How a nanobody's loops fit one face of a DUF600 family protein

The surface covered by the binder is one face of a bacterial DUF600 family protein. Its centre is greasy, formed by a helix with an exposed aromatic ring and by neighbouring strands. Acidic residues line one edge, and the start of the chain lies close by. The binder is a nanobody, a single antibody domain that reaches its target mainly through three loops, CDR1, CDR2 and CDR3. Structures and outcomes alike are computed here, not measured.

Target sequence: MTSPKDEIVFQIGNLIGQAANASVEHWDYAGFMFDTASKGGSSYLYTDGIRGSLETGNIRRELRQSFLRLRDLTQIAGDDPWIRCLAMIRFEDRALRMLFEFDDKSRWEIGPTNARDAYRIIVGDAFPEDFQ

Starting nanobody: QVQLVESGGGLVQAGGSLRLSCAASGSISSRFIMGWYRQAPGKQRELVAAITSLGFTLYADSVKGRFTLSRDNAKNTVYLQMNSLKPEDTAVYYCNVGWNKQYWGQGTQVTVSS

Backbone model:
Amino acid sequence: MTSPKDEIVFQIGNLIGQAANASVEHWDYAGFMFDTASKGGSSYLYTDGIRGSLETGNIRRELRQSFLRLRDLTQIAGDDPWIRCLAMIRFEDRALRMLFEFDDKSRWEIGPTNARDAYRIIVGDAFPEDFQ
Amino acid sequence: QVQLVESGGGLVQAGGSLRLSCAASGSISSRFIMGWYRQAPGKQRELVAAITSLGFTLYADSVKGRFTLSRDNAKNTVYLQMNSLKPEDTAVYYCNVGWNKQYWGQGTQVTVSS
């Protein structure tokens, strides 16, 4: 038997990786930030620290369903569930990392006031060792 | 149409090793998940291992630490290294492309004797 959580993590990695490979020939980081309030989120693709477009339109529904199921499977009875999840892949070693936020509804929110720091905020949280 | 060519099965003593391979020919999407399932007599087919095009792997609990799945995307080929084989691993092993759907191989017999 495979664990249901392991299967969902496997599928999330599969979906993000497919989208990254379909978007560009070479990439360093690819990921998705899922927000439970909107039941959607933001996609990220980086090559040499420069943000590209990660096309997720054709997988957006399946990605949403996978994150919602992950939330159900990671829920601990008596605790509040997470409200945001950042899933990031580093291409170099195929590392997939997932970070969960339980309280800060603005964590990993990128807009005009912090857009120039997005690489450090998103990739730096997921792979802090690459930022020394 | 996709053809799957499996090889590497056989008879081995318990504790031994085998390496299965499955080459996919024809038009397949590089996005397809590839893997191995197995079916022992009188039992349902079960997942053994699956791998994404990026190399993320998923293993059945019964084979974790003993089996290793790898993939060569250029050749559309997966390899299942099976170590520390047990009689309970005796089954027909089927290559699959498409995550338990799309395309299936003919199967290759693995028999592990005591």
């Amino acid at each position: 038997m495979t664990s249901p959580k392991d299967e969902i993590v496997f599928q999330i990695g599969n979906l993000i990786g497919q989208a990254a490979n379909a978007s560009v020939e070479h990439w360093d980081y690819a990921g998705f930030m899922f927000d439970t309030a909107s039941k959607g989120g933001s996609s990220y693709l980086y090559t040499d620290g420069i943000r590209g477009s990660l096309e997720t339109g054709n997988i957006r529904r399946e990605l949403r369903q996978s994150f919602l199921r992950l939330r159900d499977l990671t829920q601990i009875a008596g605790d509040d569930p997470w409200i945001r999840c950042l899933a990031m892949i580093r291409f170099e070693d195929r590392a997939l990392r997932m970070l969960f936020e339980f309280d800060d509804k603005s964590r990993w929110e990128i807009g005009p006031t912090n857009a120039r720091d997005a690489y450090r905020i998103i990739v730096g949280d997921a792979f802090p060792e690459d930022f020394q | 149409q996709v053809q799957l060519v499996e090889s590497g099965g056989g008879l081995v003593q318990a504790g031994g090793s085998l390496r299965l391979s499955c080459a996919a020919s024809g038009s397949i999407s590089s996005r397809f998940i590839m893997g191995w399932y197995r079916q022992a007599p009188g039992k349902q087919r079960e997942l053994v291992a699956a791998i994404t095009s990026l190399g993320f792997t998923l293993y059945a609990d019964s084979v974790k630490g003993r089996f290793t799945l790898s993939r060569d995307n250029a050749k559309n080929t997966v390899y299942l290294q099976m170590n520390s084989l047990k009689p309970e691993d005796t089954a027909v092993y089927y290559c699959n492309v498409g995550w338990n759907k799309q395309y299936w191989g003919q199967g290759t017999q693995v028999t592990v004797s005591s």

Numbering runs sequentially along each chain. In the starting model, the nanobody's CDR2 does most of the work. Its F56 sits among the target's F10, G13, I89, R94 and L96, while its L58 covers T2, D6, E7 and F10. L54 reaches W27 and I89, and A50 and T52 lie against F10. From CDR1, I33 touches F10 and N14, and the backbone of R31 hydrogen-bonds to Q18. W99 in CDR3 also meets F10. In the framework, K64 forms a salt bridge with D6, and D61 pairs backbone to backbone with M1.

The first round makes three mutations in CDR2: F to Y at position 56, T to P at position 57 and Y to A at position 59. As a variant of the baseline, this is predicted to be a much weaker binder of the target. F56 sits in the greasy centre, whereas T57 and Y59 only graze F10 and T2. No reliable pose is modelled for the variant, so its new contacts can't be read. Tyrosine's added polar hydroxyl may suit the centre poorly, but the three mutations can't be separated. The baseline stays.

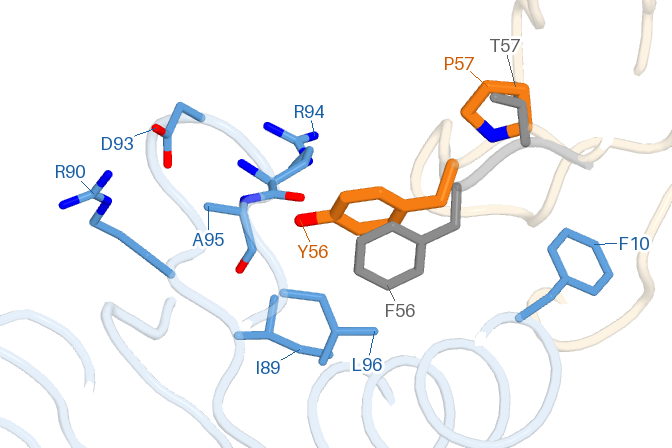
Binder mutations F56Y and T57P laid onto the earlier pose, with the old side chains gray, the new ones orange and target residues including F10, I89, R94 and L96 blue. Dashes in these pictures mark polar contacts in a single prediction; a bond that most other predictions lack is treated as absent in the text.

What is modelled in the second round is T to S at position 52, L to E at position 54 and L to H at position 58, and together they appear to impair binding severely. All three residues are in CDR2. T52 touches F10 and N14, L54 touches W27 and I89, and L58 covers T2, D6, E7 and F10. The variant has no dependable pose. Placing a charged glutamate beside W27 and I89 is a plausible cost, though the blame can't be assigned to it alone. The baseline is unchanged.

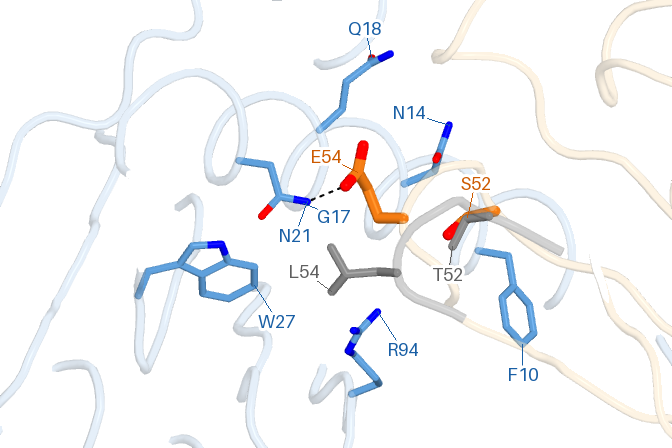
Binder mutations T52S and L54E, shown with target residues including F10, N14, W27 and R94.

The third round tests L to F at position 58 by itself, and the likely effect is that binding gets much weaker. The leucine lies near the end of CDR2, against T2, D6, E7 and F10. With phenylalanine there, the model settles on no trustworthy pose. The ring is bulkier than leucine, so it may not fit the space, and here no other mutation shares the blame. L58 stays in the baseline.

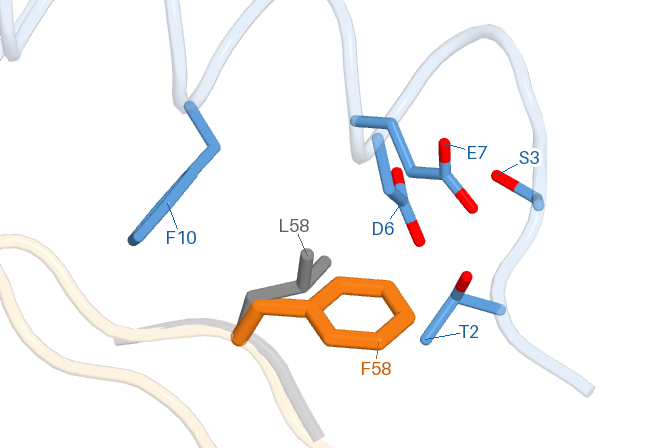
Binder mutation L58F laid onto the earlier pose, near target residues T2, D6, E7 and F10.

The fourth round changes R to N at position 31, in CDR1. As a variant of the baseline, it is predicted to be a stronger binder of the target. Arginine packs against Q18 and hydrogen-bonds to it through its backbone, and asparagine does both as well. The swap removes a positive charge and some bulk, but the contacts don't explain the gain. N31 joins the baseline.

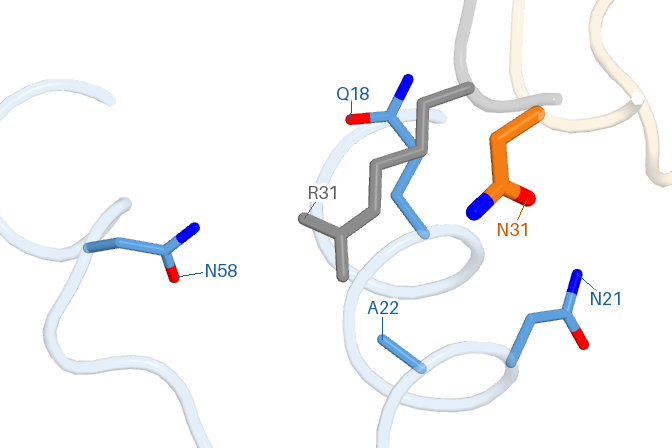
Binder mutation R31N beside target residues Q18, N21 and A22.

What is modelled in the fifth round is A to V at position 50, F to L at position 56 and L to H at position 58, all in CDR2, and the set appears to impair binding severely. Before the change, A50 meets F10, F56 lies against G13, I89, R94 and L96, and L58 covers T2, D6, E7 and F10. Afterwards no pose is reliable. Histidine is more polar than the leucine it replaces, which may hurt at position 58, but the three effects remain tangled. The baseline stays.

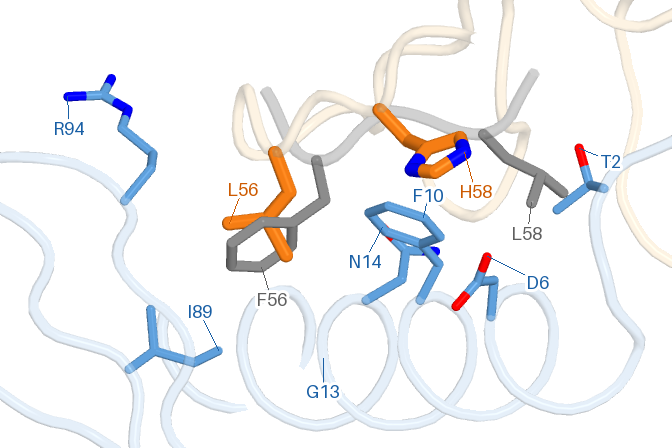
Binder mutations F56L and L58H, with target residues including T2, D6, F10, I89 and R94.

In the sixth round, L to F at position 54 in CDR2 is the only mutation, and the likely effect is that binding gets weaker, by a plain margin. Leucine touches G17, W27, I89 and F91. Phenylalanine gives up G17 but adds R94, including a backbone hydrogen bond to it, and the binder's A60 now reaches M1. These contacts don't account for the predicted loss. The baseline keeps L54.

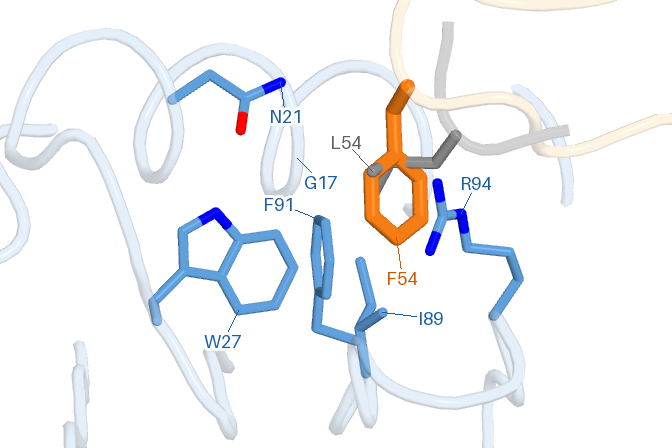
Binder mutation L54F among target residues G17, W27, I89, F91 and R94.

The seventh round combines I to T at position 33 in CDR1 with F to I at position 56 and T to L at position 57 in CDR2. As a variant of the baseline, it is predicted to be a much weaker binder of the target. I33 packs against F10 and N14, F56 against G13, I89, R94 and L96, and T57 barely reaches F10. No confident arrangement replaces these contacts. Threonine is more polar than isoleucine and may suit F10 less well, but nothing here isolates that effect. The baseline is kept.

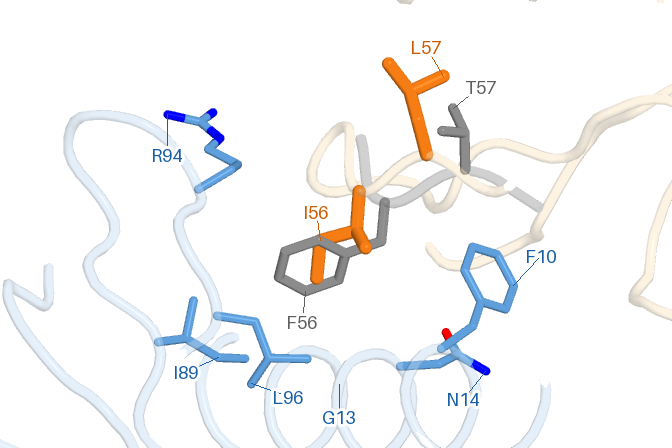
Binder mutations F56I and T57L, with target residues including F10, I89, R94 and L96.

What is modelled in the eighth round is W to F at position 99, in CDR3, and it appears to leave binding to the target essentially unaffected. Tryptophan packs on the target's F10, and so does phenylalanine. Keeping an aromatic ring there probably preserves what matters, even though the new ring is smaller. With no predicted gain, the baseline retains W99.

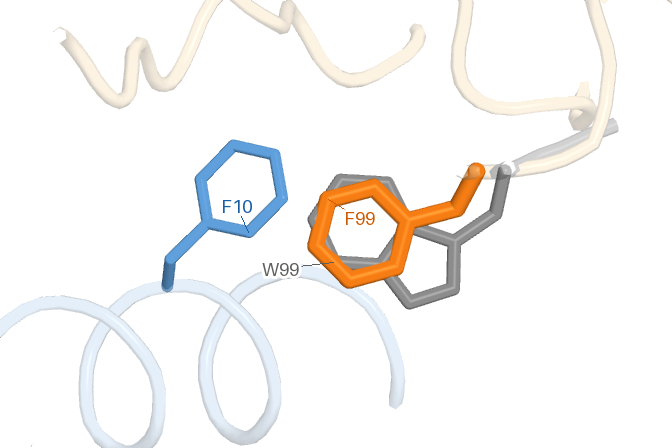
Binder mutation W99F beside target residue F10.

The ninth round replaces I with G at position 51, in CDR2, and the likely effect is that binding gets much weaker. Isoleucine only grazes F10, as glycine does. Elsewhere L54 gains contact with R94, including a backbone hydrogen bond, and W99 gains E7, but K64 loses its salt bridge with D6. Glycine has no side chain and is flexible, so it may leave the loop poorly held. The baseline stays.

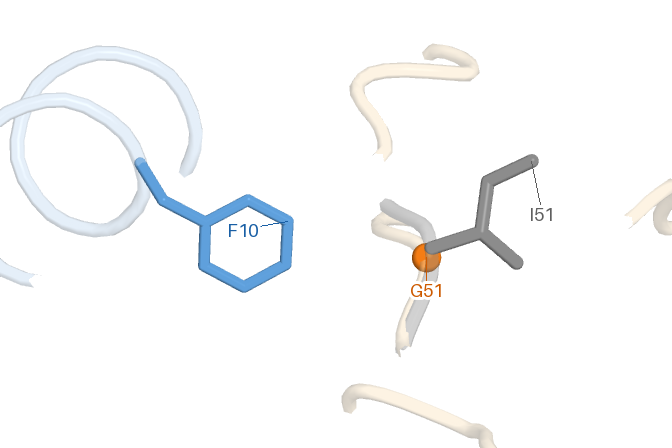
Binder mutation I51G near target residue F10.

The tenth round changes N to K at position 100, in CDR3. As a variant of the baseline, it is predicted to be an equally effective binder of the target, to within a small margin. Neither residue holds a steady target contact. Around it, W99 trades F10 for L15, L54 loses I89, and D61 comes close to the like-charged D6. The lysine's positive charge finds no lasting partner in this model, which may be why little changes. The baseline is not replaced.

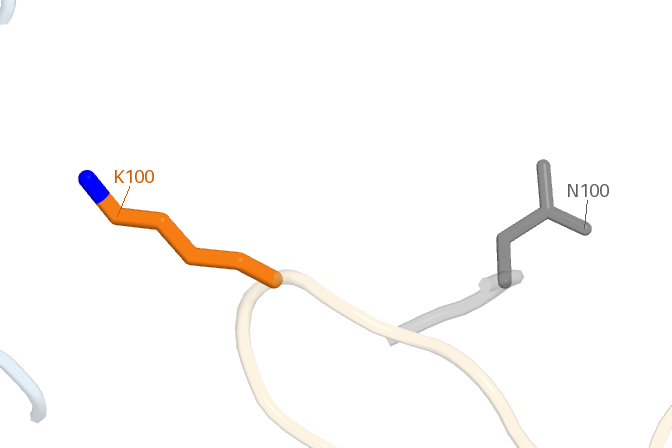
Binder mutation N100K, with the old binder laid onto the new pose and no target residue close enough to be drawn.

What is modelled in the eleventh round is L to N at position 58 alone, and it appears to impair binding severely. The leucine covers T2, D6, E7 and F10 at the end of CDR2, but no firm pose emerges for asparagine. The likely problem is the loss of a greasy side chain against F10, since asparagine is polar. L58 remains.

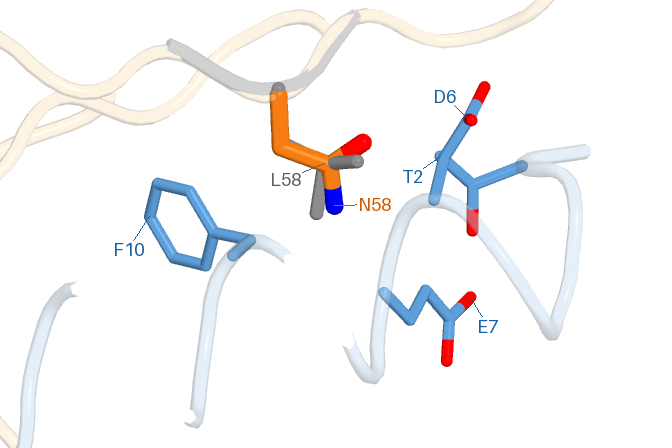
Binder mutation L58N laid onto the earlier pose, near target residues T2, D6, E7 and F10.

The twelfth round brings together I to W at position 51, T to L at position 52 and L to F at position 58, all in CDR2. The likely effect is that binding gets much weaker. I51 only brushes F10, T52 packs on F10 and N14, and L58 covers T2, D6, E7 and F10. The new pose is too uncertain to interpret. Each replacement is larger than the original, so crowding is a reasonable guess, and phenylalanine at 58 already looks harmful by itself. The baseline stands.

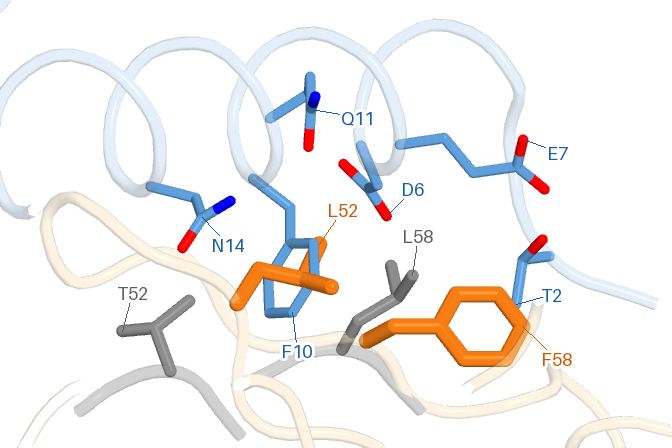
Binder mutations T52L and L58F laid onto the earlier pose, with target residues including D6, E7, F10 and N14.

The thirteenth round joins F to D at position 32 in CDR1, F to L at position 56 in CDR2 and W to F at position 99 in CDR3. As a variant of the baseline, it is predicted to be a stronger binder of the target. Position 32 touches nothing steadily before or after. L56 keeps G13 and R94 but drops I89 and L96, while F99 keeps F10 and adds E7. L47 gains T2, A60 gains M1, and L54 gains a backbone hydrogen bond to R94 but loses G17. K64 loses its salt bridge with D6. The smaller leucine may let the loops settle differently, but no single mutation earns the credit. All three enter the baseline.

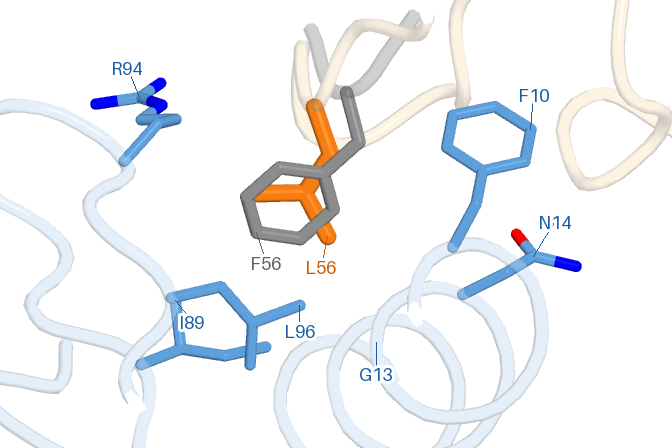
Binder mutation F56L, with target residues including F10, G13, I89, R94 and L96.

What is modelled in the fourteenth round is L to F at position 54 in CDR2, with N to K at position 100 and K to S at position 101 in CDR3, and the set appears to enhance binding to the target. F54 moves from W27, F91 and the side of R94 to N14 and G17, keeping I89 and the backbone hydrogen bond to R94. K100 now forms a salt bridge with E7, a sensible match of opposite charges. S101, like K101, has no steady contact. L56 gains F10 and L96 but loses R94, and F99 gains Q11. The gain belongs to the set, and all three mutations are carried forward.

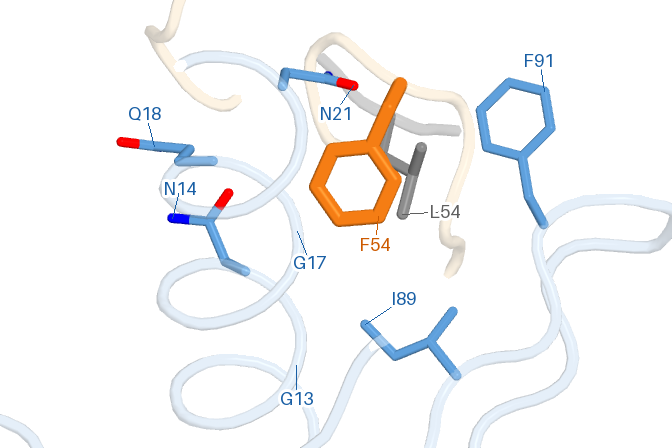
Binder mutation L54F, with target residues including N14, G17, I89 and F91.

The fifteenth round tries I to S at position 33 in CDR1, with L to W at position 56 and L to F at position 58 in CDR2. The likely effect is that binding gets much weaker. I33 touches F10 and N14, L56 touches F10, G13 and L96, and L58 covers T2, D6, E7 and F10. No usable pose is found. The two larger rings may crowd CDR2, though serine's polarity at 33 could also contribute. The baseline is unchanged.

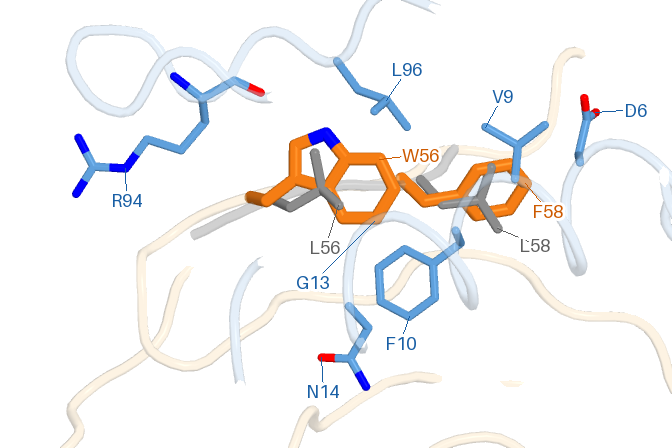
Binder mutations L56W and L58F, with target residues including D6, F10, G13, R94 and L96.

The sixteenth round returns to L to N at position 58, now in the newer baseline. As a variant of that baseline, it is predicted to be a much weaker binder of the target. This time the contacts can be read: asparagine keeps F10 but loses T2, D6 and E7. D61 also loses its backbone pairing with M1, and F99 loses Q11. A polar side chain probably makes a poorer cover for this patch than leucine does. L58 stays.

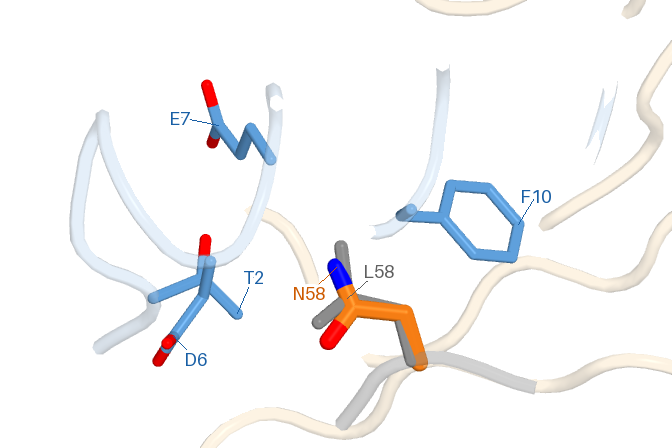
Binder mutation L58N near target residues T2, D6, E7 and F10.

What is modelled in the seventeenth round is N to S at position 31 in CDR1, with F to L at position 54 and L to T at position 58 in CDR2, and together they appear to impair binding severely. S31 has backbone hydrogen bonds to N14 and Q18, and S30 adds one to Q18. L54 swaps N14, G17 and I89 for W27 and F91, keeping its backbone bond to R94. T58 retains only F10, L56 trades F10 and L96 for R94, and D61 loses M1. Threonine's smaller, more polar side chain may explain part of the loss at 58. The baseline stays.

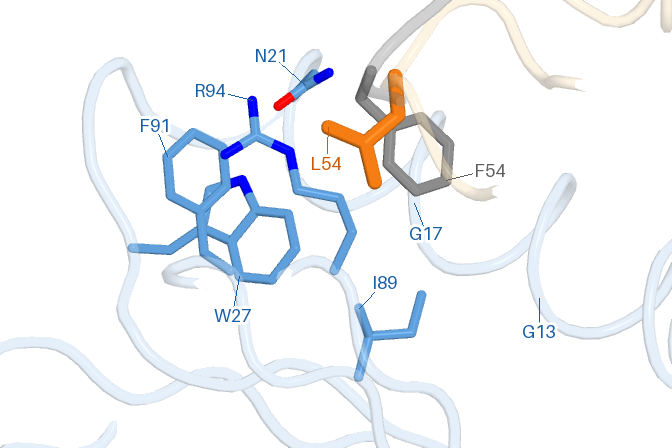
Binder mutation F54L, with target residues including G17, W27, I89, F91 and R94.

The eighteenth round combines I to H at position 33 in CDR1 with L to I at position 58 and Y to D at position 59 in CDR2. The likely effect is that binding gets much weaker. H33 keeps F10 but loses N14, I58 holds all four of leucine's contacts, and D59 still only grazes T2. D61 loses its pairing with M1 and is no longer close to D6, while F99 loses E7. A new negative charge near the acidic edge may be unfavourable, but the round doesn't isolate it. The baseline remains.

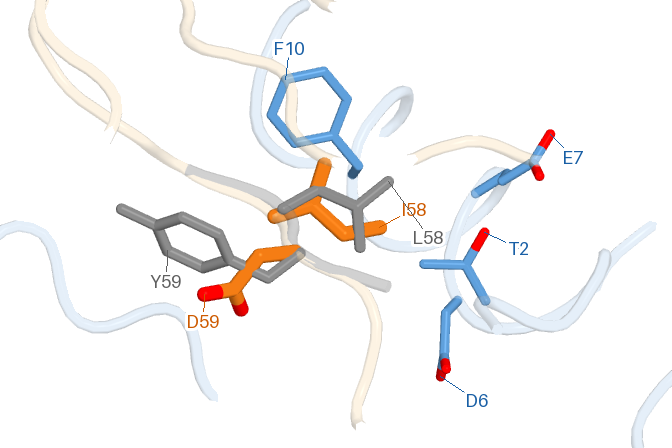
Binder mutations L58I and Y59D, near target residues T2, D6, E7 and F10.

The best design overall is therefore the one from the fourteenth round, predicted to bind far better than the start. It carries N31, D32, F54, L56, F99, K100 and S101.

Final nanobody: QVQLVESGGGLVQAGGSLRLSCAASGSISSNDIMGWYRQAPGKQRELVAAITSFGLTLYADSVKGRFTLSRDNAKNTVYLQMNSLKPEDTAVYYCNVGFKSQYWGQGTQVTVSS

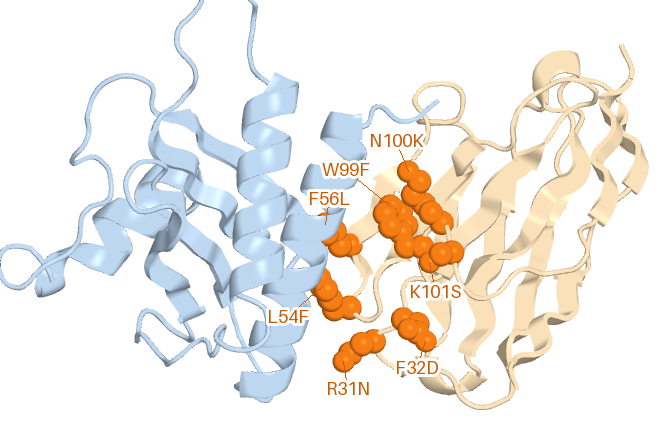
The whole final complex, with the target pale blue, the binder pale orange and the side chains that differ from the start shown as orange spheres.

For this target, the predictions favor a greasy CDR2 set against F10 and its neighbours. Position 58 is the clearest case: leucine covers T2, D6, E7 and F10, and phenylalanine or asparagine alone is predicted to cost a great deal. Histidine, threonine and isoleucine also appear only in much weaker variants, though always alongside other mutations. Position 51 is best left as isoleucine, since glycine alone looks very harmful despite the slight contact there.

Other preferences depend more on context. At 56, leucine belongs to the best design, yet it also appears in a much weaker combination. At 54, phenylalanine alone looks worse in an early baseline but is part of a later improvement, so its value seems to depend on its surroundings. I33, A50 and T52 are sensible to keep, because every variant that changes them is predicted to be much weaker, although none tests them alone.

In CDR1, asparagine at 31 is favored over arginine. In CDR3, an aromatic side chain at 99 suits F10, with phenylalanine and tryptophan about equal when swapped alone. Lysine at 100 can pair with the acidic E7, but it brings no clear gain by itself. The main things to avoid are polar or oversized replacements at 58 and a glycine at 51. Added negative charge near D6 and E7 also calls for caution, though that rests on chemistry more than on any isolated test.